# A nanobody against a helical face of the putative HAD-hydrolase yfnB

The nanobody covers a mostly helical surface of yfnB, a putative HAD-hydrolase from Lachnospiraceae. A proline and a methionine form a small hydrophobic patch there, with polar loop residues on either side and a helix bearing histidines and charged side chains nearby.

Target sequence: MCQLYQTSLGEDCTPIHDALRVCSILHERGYKVSIITNGRSTTQHSRLSHSELTPMISDLFISEELGCQKPKKEFFDAVFSKLQISVSKALVIGDSLTSDIIGGIQYGIDTCWFNPNGSDNTMSQAPTYEIKQLSELLSIL

Starting nanobody: EVQLVESGGGLVQTGDSLRLSCAASGSTISFPLMAWFRQAPGKQRELVARVWRNGNIDYADFAKVRFTISRDTAKQTVYLQMSSLRPEDTAVYYCAVVASYRAYWGQGTQVTVSS

Computed backbone of the complex, before any changes:
């Protein structure tokens, strides 16, 4: 059910530690966590293989392997074809307004903007949720 | 500090069964997740199966029918029962656990299935 996008998380040691705790608790609540990423296959597999998150991740969806990228509809079509869940049971979590959030909104998925620095939303559409720390997901979900 | 000891690998023939064991030790009593991964020569490491603290289990597609994961919480041990082994199951099998917000990996145990 739950989607975690990882690129901004690697820039702050605290978010990585917090990500493991949050993912563990969300799984106990019945959520599954997958990664969606724009990038090259070899790079993204290497990043996950070196990440502490590897044992907790259900699926890794990489734009190069899918042949399309966020925010395009085709990317999310491929993701939901694999996940076999309805859009209403998913949440896109990410820091990128132009790929994660707009992609989720346009596809009809609930969105959670991870905005630790308090940047302004420059889009006309608003995400379903906005958080500054991953632990806030525990209050939402 | 968590330490992992894997055992049960070896050389077997097509159709054989093997049971892998991974005993975890350290100060942590309950692990949110215990898992088995494998890595064949020239391939990326891939999930085989994992068991969560609440009892939920996830299997890779290739493992769903032939492999069974289980954990013994009292012994802090995770098992992988592998049946009907095939040459393509040849790989180094790695145990993984999550504890204290870190992932820990075993050294790996070789499973070789001859035709």
């Amino acid at each position: 059910m739950c989607q975690l996008y990882q690129t901004s998380l690697g820039e702050d040691c605290t978010p990585i530690h917090d990500a493991l705790r949050v993912c563990s608790i969300l799984h106990e609540r019945g959520y599954k966590v997958s990664i969606i990423t724009n990038g090259r296959s070899t790079t993204q597999h290497s990043r996950l293989s070196h990440s502490e998150l590897t044992p907790m991740i259900s699926d890794l969806f990489i734009s190069e392997e899918l042949g399309c990228q966020k925010p395009k509809k085709e990317f999310f079509d491929a993701v939901f074809s694999k996940l076999q869940i309805s859009v209403s049971k998913a949440l896109v979590i990410g820091d990128s307004l132009t790929s994660d959030i707009i992609g989720g909104i346009q596809y009809g998925i609930d969105t959670c903007w991870f905005n630790p620095n308090g940047s302004d939303n420059t889009m006309s559409q608003a995400p379903t949720y906005e958080i500054k720390q991953l632990s806030e997901l525990l209050s939402i979900l | 500090e968590v330490q992992l000891v894997e055992s049960g690998g070896g050389l077997v023939q097509t159709g054989d069964s093997l049971r892998l064991s991974c005993a975890a030790s350290g100060s942590t009593i309950s692990f949110p997740l215990m898992a088995w991964f494998r890595q064949a020569p020239g391939k990326q490491r891939e999930l085989v199966a994992r068991v969560w603290r609440n009892g939920n289990i996830d299997y890779a597609d290739f493992a769903k029918v032939r492999f069974t994961i289980s954990r013994d919480t009292a012994k802090q041990t995770v098992y992988l029962q592998m049946s009907s082994l095939r040459p393509e199951d040849t790989a180094v099998y790695y145990c993984a656990v999550v504890a204290s917000y870190r992932a820990y990996w075993g050294q790996g145990t070789q499973v070789t299935v001859s035709s």

Numbering runs sequentially along each chain and follows no antibody scheme. All structures and binding outcomes here are computed predictions, with nothing measured at the bench.

In the starting model, binder Leu33, Phe37, Val98 and Trp105 gather around target Thr54, Pro55 and Met56, while binder Trp52, Arg53 and Tyr101 meet the helix carrying target His17 through Glu28. Each trial is compared with the reference, the best design up to that point.

## CDR2 and target His27

The first variant, with aspartate in place of binder Asn56, is predicted to be a much stronger binder than the starting design. The asparagine only grazes target His27, whereas the aspartate rests against it and forms a hydrogen bond. A carboxylate is a good acceptor for a histidine NH, which may explain the gain, even though binder Trp52 gives up its own hydrogen bond to His27 and binder Asp58 loses its salt bridge to target Lys32. This variant becomes the reference.

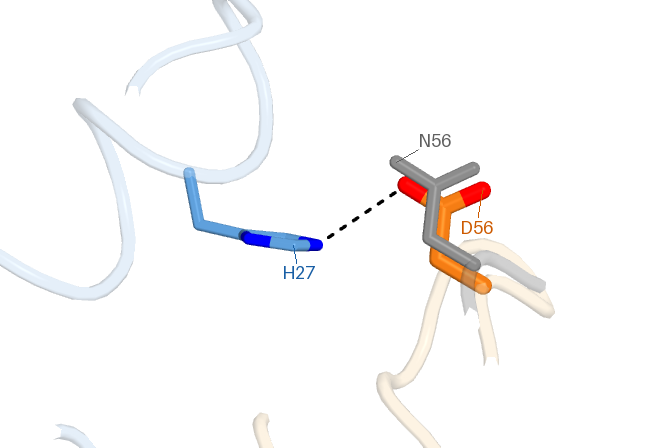
Aspartate in place of binder Asn56 beside target His27, with the old side chain gray, the new one orange and the target residue blue. These views use one predicted model apiece and draw its polar contacts as dashes; the text counts only contacts that most of the models share.

With serine in place of binder Trp52, interaction with the target is expected to be strongly disfavoured. The indole lies against target His27 and Met56, and without it the nanobody has no reliable modelled position. Serine is presumably too small to cover either residue, and Trp52 stays.

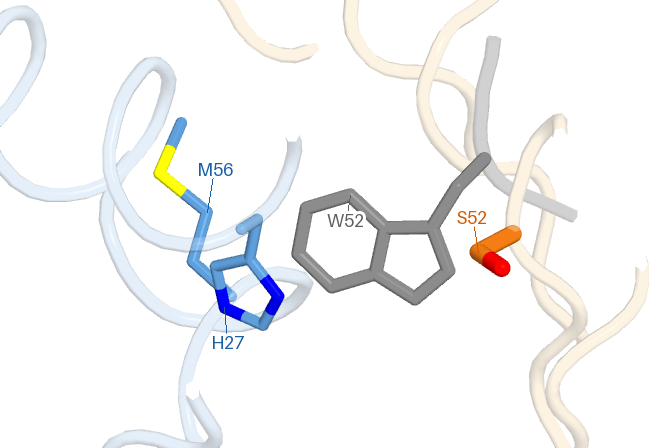
Serine in place of binder Trp52, with target His27 and Met56.

## CDR3 between target Arg21 and Glu52

Putting asparagine in place of binder Ser100 is predicted to leave the nanobody a weaker binder. The serine's backbone hydrogen bonds to that of target Arg21; the asparagine makes no lasting contact, and binder Arg50 also loses its bond to the backbone of target Met56. The loop may shift, although these lost bonds need not be the cause of the decline. Ser100 is kept.

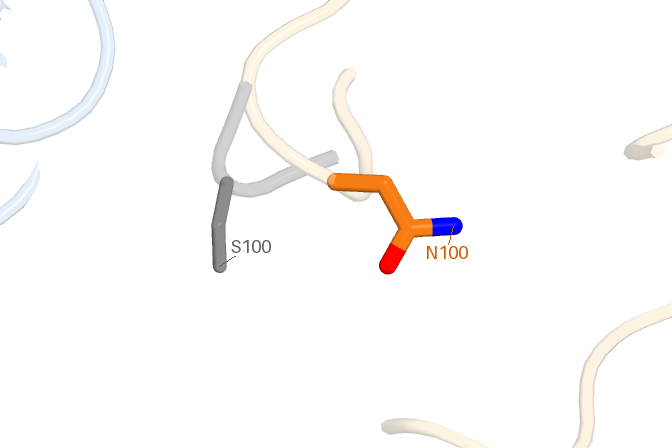
Asparagine in place of binder Ser100, with no target residue near enough to draw.

With leucine in place of binder Tyr101 and methionine in place of Ala103, computed affinity turns out far lower. In the reference, the tyrosine leans on target Arg21, while the alanine sits against target Glu52 and Pro55 and bonds to Glu52 through its backbone. The double mutant has no well-defined placement and is dropped. Losing the ring or crowding the alanine's site could each be responsible.

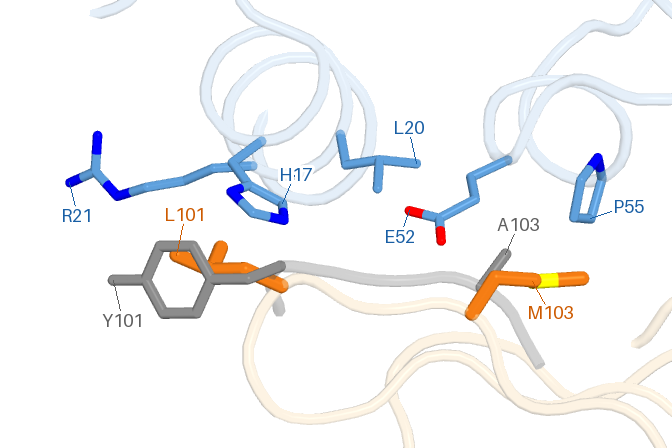
Leucine in place of binder Tyr101 and methionine in place of Ala103, with target His17, Leu20, Arg21, Glu52 and Pro55.

## The hydrophobic patch and its rim

With asparagine in place of binder Leu33, modelled binding deteriorates sharply. This CDR1 leucine touches target Pro55 and Met56, and the variant yields no convincing complex. An amide probably pays for shedding water against such nonpolar side chains, so the leucine remains.

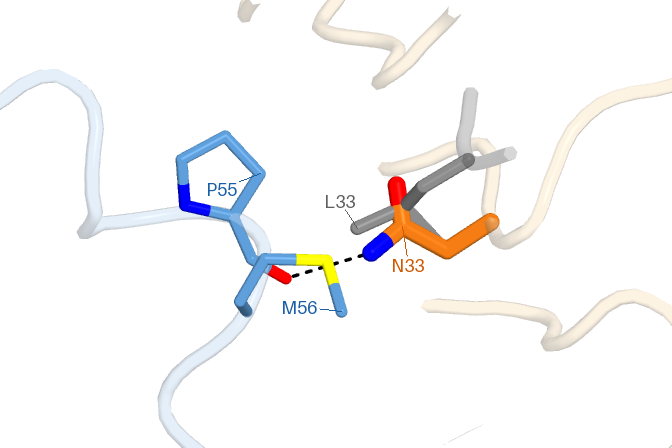
Asparagine in place of binder Leu33, with target Pro55 and Met56.

The prediction for phenylalanine in place of binder Asp56 is a large loss of binding. The aspartate hydrogen bonds to target His27, which a phenyl ring cannot do in the same way, and the variant's position on the target becomes uncertain. Both aspartate and asparagine fare better, suggesting that this site suits a small polar group. Asp56 stays.

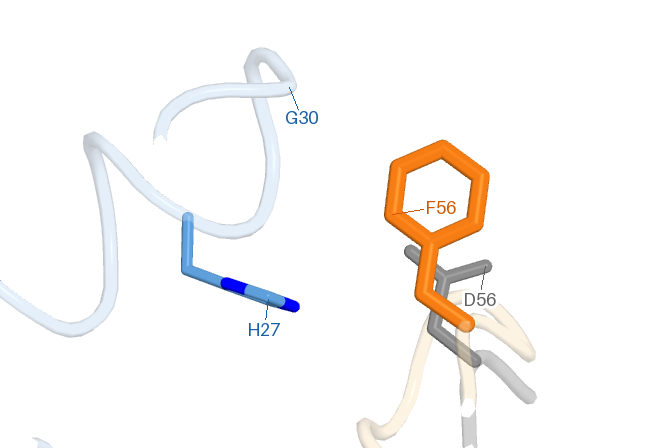
Phenylalanine in place of binder Asp56, with target His27 and Gly30.

The variant with isoleucine in place of binder Asp58 is predicted to be a much weaker binder than the reference. It cannot be placed reliably and is discarded. Asp58 has no persistent target contact in the reference, so the contacts do not explain this result.

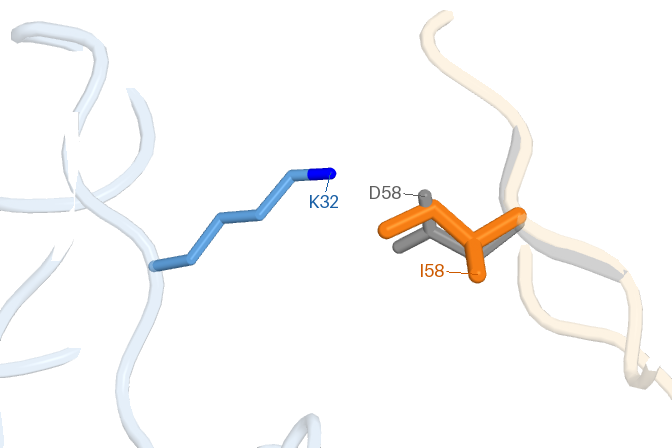
Isoleucine in place of binder Asp58, with the variant laid onto the earlier design's pose and target Lys32 shown.

With isoleucine in place of binder Arg102, the modelled interaction is heavily disfavoured. The arginine only brushes target Leu20 and Glu52, yet the variant has no clear binding orientation. Losing a positive charge near Glu52 might matter, though such light contact is thin evidence. The arginine is retained.

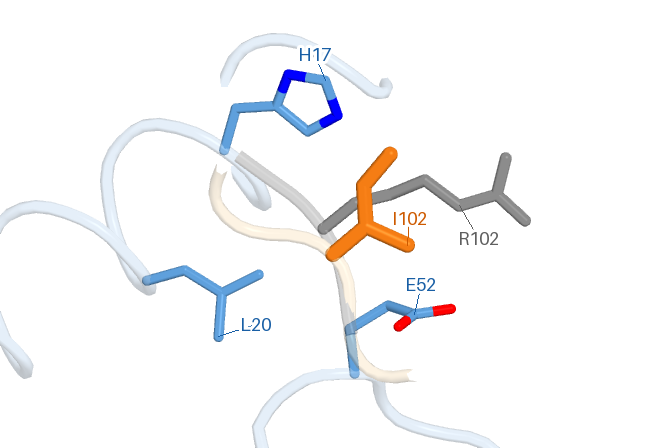
Isoleucine in place of binder Arg102, with target His17, Leu20 and Glu52.

## The target stretch from Glu52 to Ser58

Introducing serine in place of binder Arg50 is expected to leave a far weaker binder. The arginine hydrogen bonds to the backbone of target Pro55, Met56 and Ile57, and also to Ser58. Serine probably lacks the reach and the donors to span that stretch, and no dependable complex emerges. Arg50 stays.

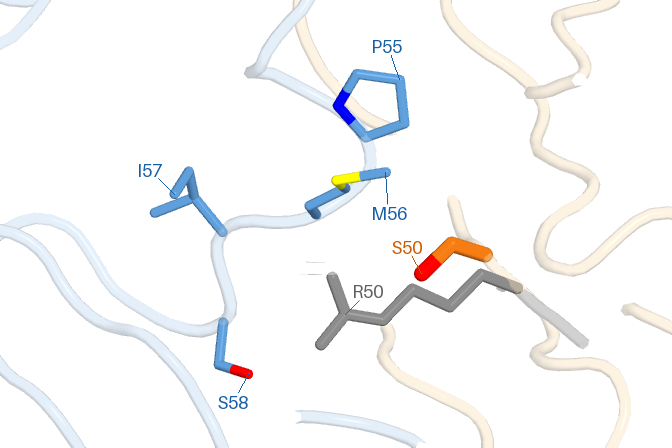
Serine in place of binder Arg50, with target Pro55, Met56, Ile57 and Ser58.

With serine in place of binder Ala103, predicted affinity turns out essentially unchanged. Serine keeps the alanine's contacts with target Glu52 and Pro55 and adds a hydrogen bond to the Glu52 backbone. That bond may only repay the cost of desolvating the hydroxyl. The reference keeps alanine.

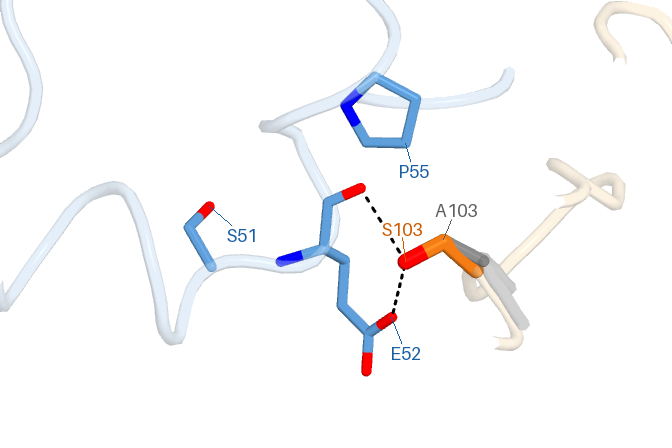
Serine in place of binder Ala103, with target Ser51, Glu52 and Pro55.

With valine in place of binder Leu33 and aspartate in place of Ser100, computed binding persists at about the same level. Valine still covers target Pro55 and Met56, consistent with a need for nonpolar bulk. Asp100 loses the backbone bond to target Arg21, binder Arg50 loses its bond to Met56, and binder Trp105 comes away from Pro55. The same hydrogen bonds disappear with Asn100, so their loss alone does not account for that earlier decline. Neither mutation is carried forward.

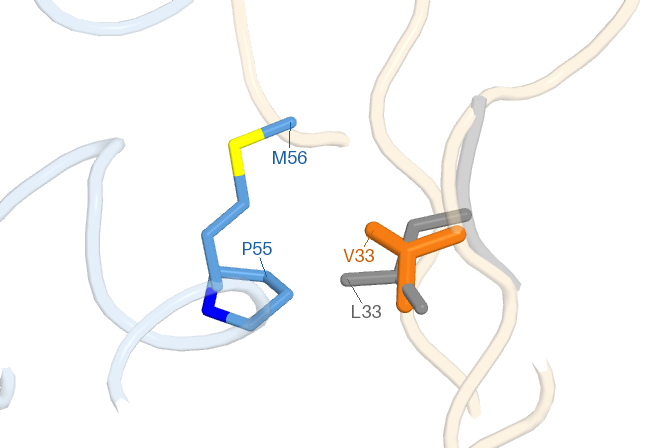
Valine in place of binder Leu33, with target Pro55 and Met56.

## The helix around target Ser24 and the neighbouring patch

The prediction for glutamate in place of binder Pro32 and tryptophan in place of Tyr101 is a gain in binding. The proline rests on target Ser24, whereas the glutamate hydrogen bonds to it. The tyrosine contacts target Arg21, while the larger indole spreads over His17, Leu20, Arg21 and Ser24. These additions apparently outweigh placing Glu32 near the like charge of target Glu28 and losing the salt bridge from binder Arg53 to Glu28. Both mutations enter the reference, with neither credited alone.

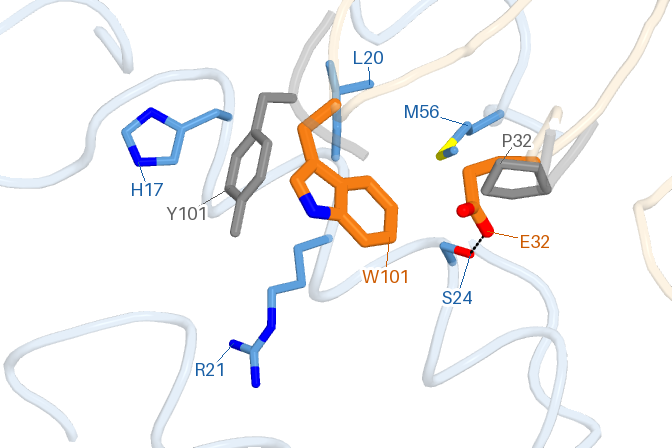
Glutamate in place of binder Pro32 and tryptophan in place of Tyr101, with target His17, Leu20, Arg21, Ser24 and Met56.

The variant with isoleucine in place of binder Val98 and glutamine in place of Ala103 is modelled as a much weaker binder than the reference. Isoleucine touches target Pro55 and Met56 as valine does, and glutamine keeps the alanine's contacts while adding a bond to the backbone of target Ser51. Binder Trp105 leaves Pro55, but that also happens harmlessly in the Val33 and Asp100 variant. Crowding is possible, though the contacts give no clear explanation. The pair is set aside.

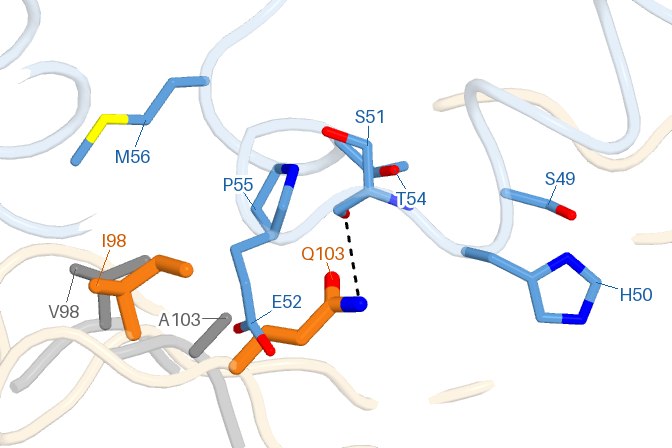
Isoleucine in place of binder Val98 and glutamine in place of Ala103, with target residues including Ser51, Glu52, Pro55 and Met56.

With valine in place of binder Glu32 and glycine in place of Arg50, interaction is predicted to be strongly disfavoured. The mutations remove the side chains that bond to target Ser24 and to the stretch from Pro55 to Ser58, and the model settles on no trustworthy arrangement. The earlier Ser50 result makes loss of the arginine a likely contributor, but valine's part is unknown. Neither is kept.

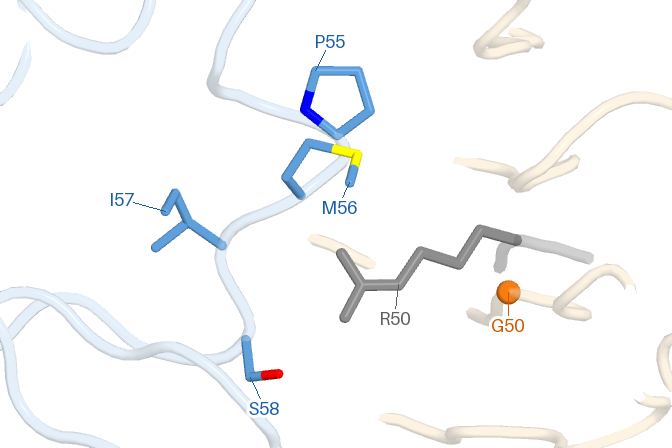
Glycine in place of binder Arg50, with target Pro55, Met56, Ile57 and Ser58.

Restoring tyrosine in place of binder Trp101, together with serine in place of Ala103, is expected to leave an about equally good binder. Tyrosine covers only target Leu20 and Arg21, and serine again adds a bond to the backbone of target Glu52. Binder Glu32 loses both its bond to target Ser24 and its unfavourable approach to Glu28. These changes may offset one another, and tryptophan appears dispensable in this setting. The reference stands.

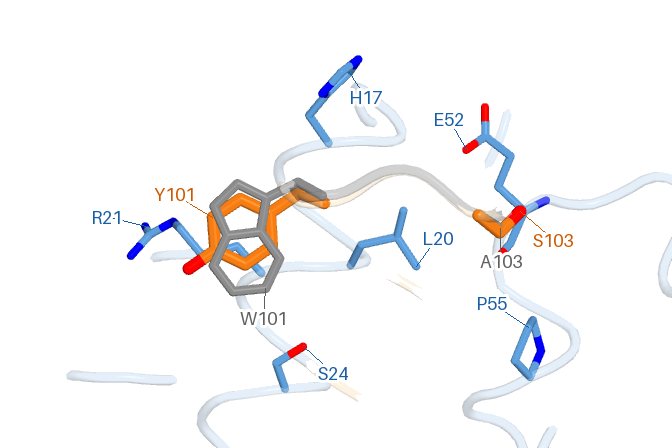
Tyrosine in place of binder Trp101 and serine in place of Ala103, with target His17, Leu20, Arg21, Ser24, Glu52 and Pro55.

With glutamine in place of binder Arg50, computed affinity turns out far lower. The arginine in this reference bonds to target Ser58 and the backbone of Pro55 and Ile57, while the variant lacks a credible bound position. Glutamine can donate hydrogen bonds too, so the site seems to need the reach or charge of the guanidinium group. Arg50 remains.

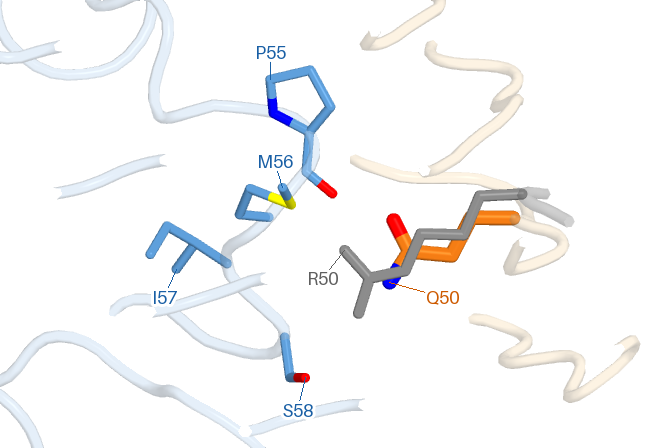
Glutamine in place of binder Arg50, with target Pro55, Met56, Ile57 and Ser58.

## The outer part of CDR1

With asparagine in place of binder Thr28 and isoleucine in place of Phe31, predicted binding improves. Neither position holds a steady contact with the target before or after, so direct contacts offer no explanation. An effect on the shape of CDR1 is conceivable. Both mutations are carried forward.

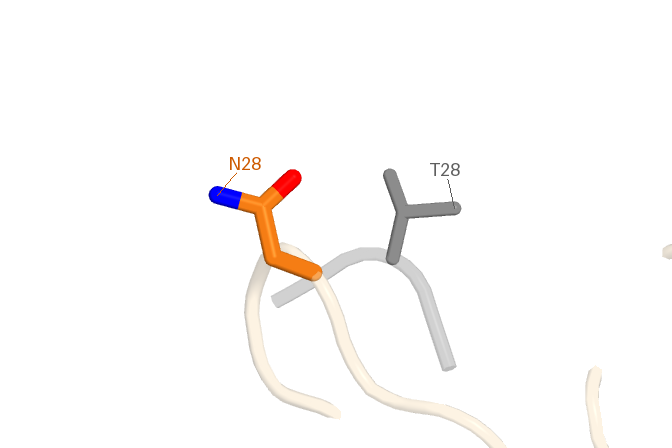
Asparagine in place of binder Thr28, with no target residue near enough to draw.

## The whole interface

This last variant is the best of the run and is predicted to bind far better than the start. It carries Asn28, Ile31, Glu32, Asp56 and Trp101. Its interface is modelled with confidence and includes salt bridges from binder Arg53 to target Glu28 and from binder Arg102 to target Glu52.

Final nanobody: EVQLVESGGGLVQTGDSLRLSCAASGSNISIELMAWFRQAPGKQRELVARVWRNGDIDYADFAKVRFTISRDTAKQTVYLQMSSLRPEDTAVYYCAVVASWRAYWGQGTQVTVSS

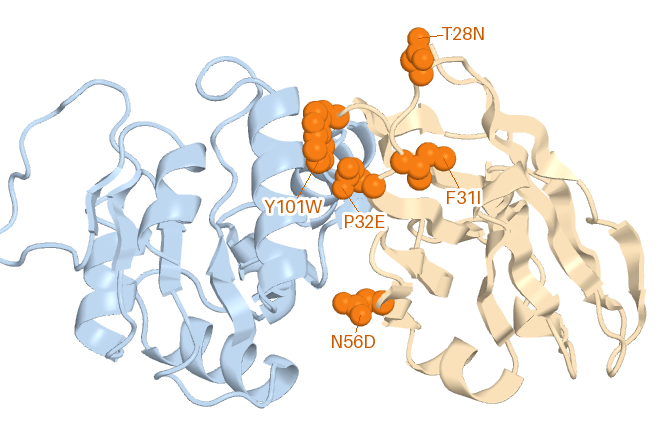
The final complex, with the target pale blue, the binder pale orange and the side chains that differ from the start as orange spheres.

The predictions favour a nonpolar cover over target Thr54, Pro55 and Met56, made by an aliphatic residue at binder position 33 along with Phe37, Trp52, Val98 and Trp105. Around it, they favour arginine at 50 to reach the target backbone, aspartate at 56 for target His27, and an aromatic ring at 101 against the helix bearing target Arg21. Position 103 accepts alanine or serine. Glu32 with Trp101, and Asn28 with Ile31, are supported only as pairs.

The predictions argue against replacing binder Arg50, shrinking Trp52, or introducing asparagine at 33 or 100 or phenylalanine at 56. Long side chains at 103 are suspect, though tried only alongside other mutations. Binder Asp58 and Arg102 are also best kept, since isoleucine at either is predicted to be costly despite how little they touch the target when tested.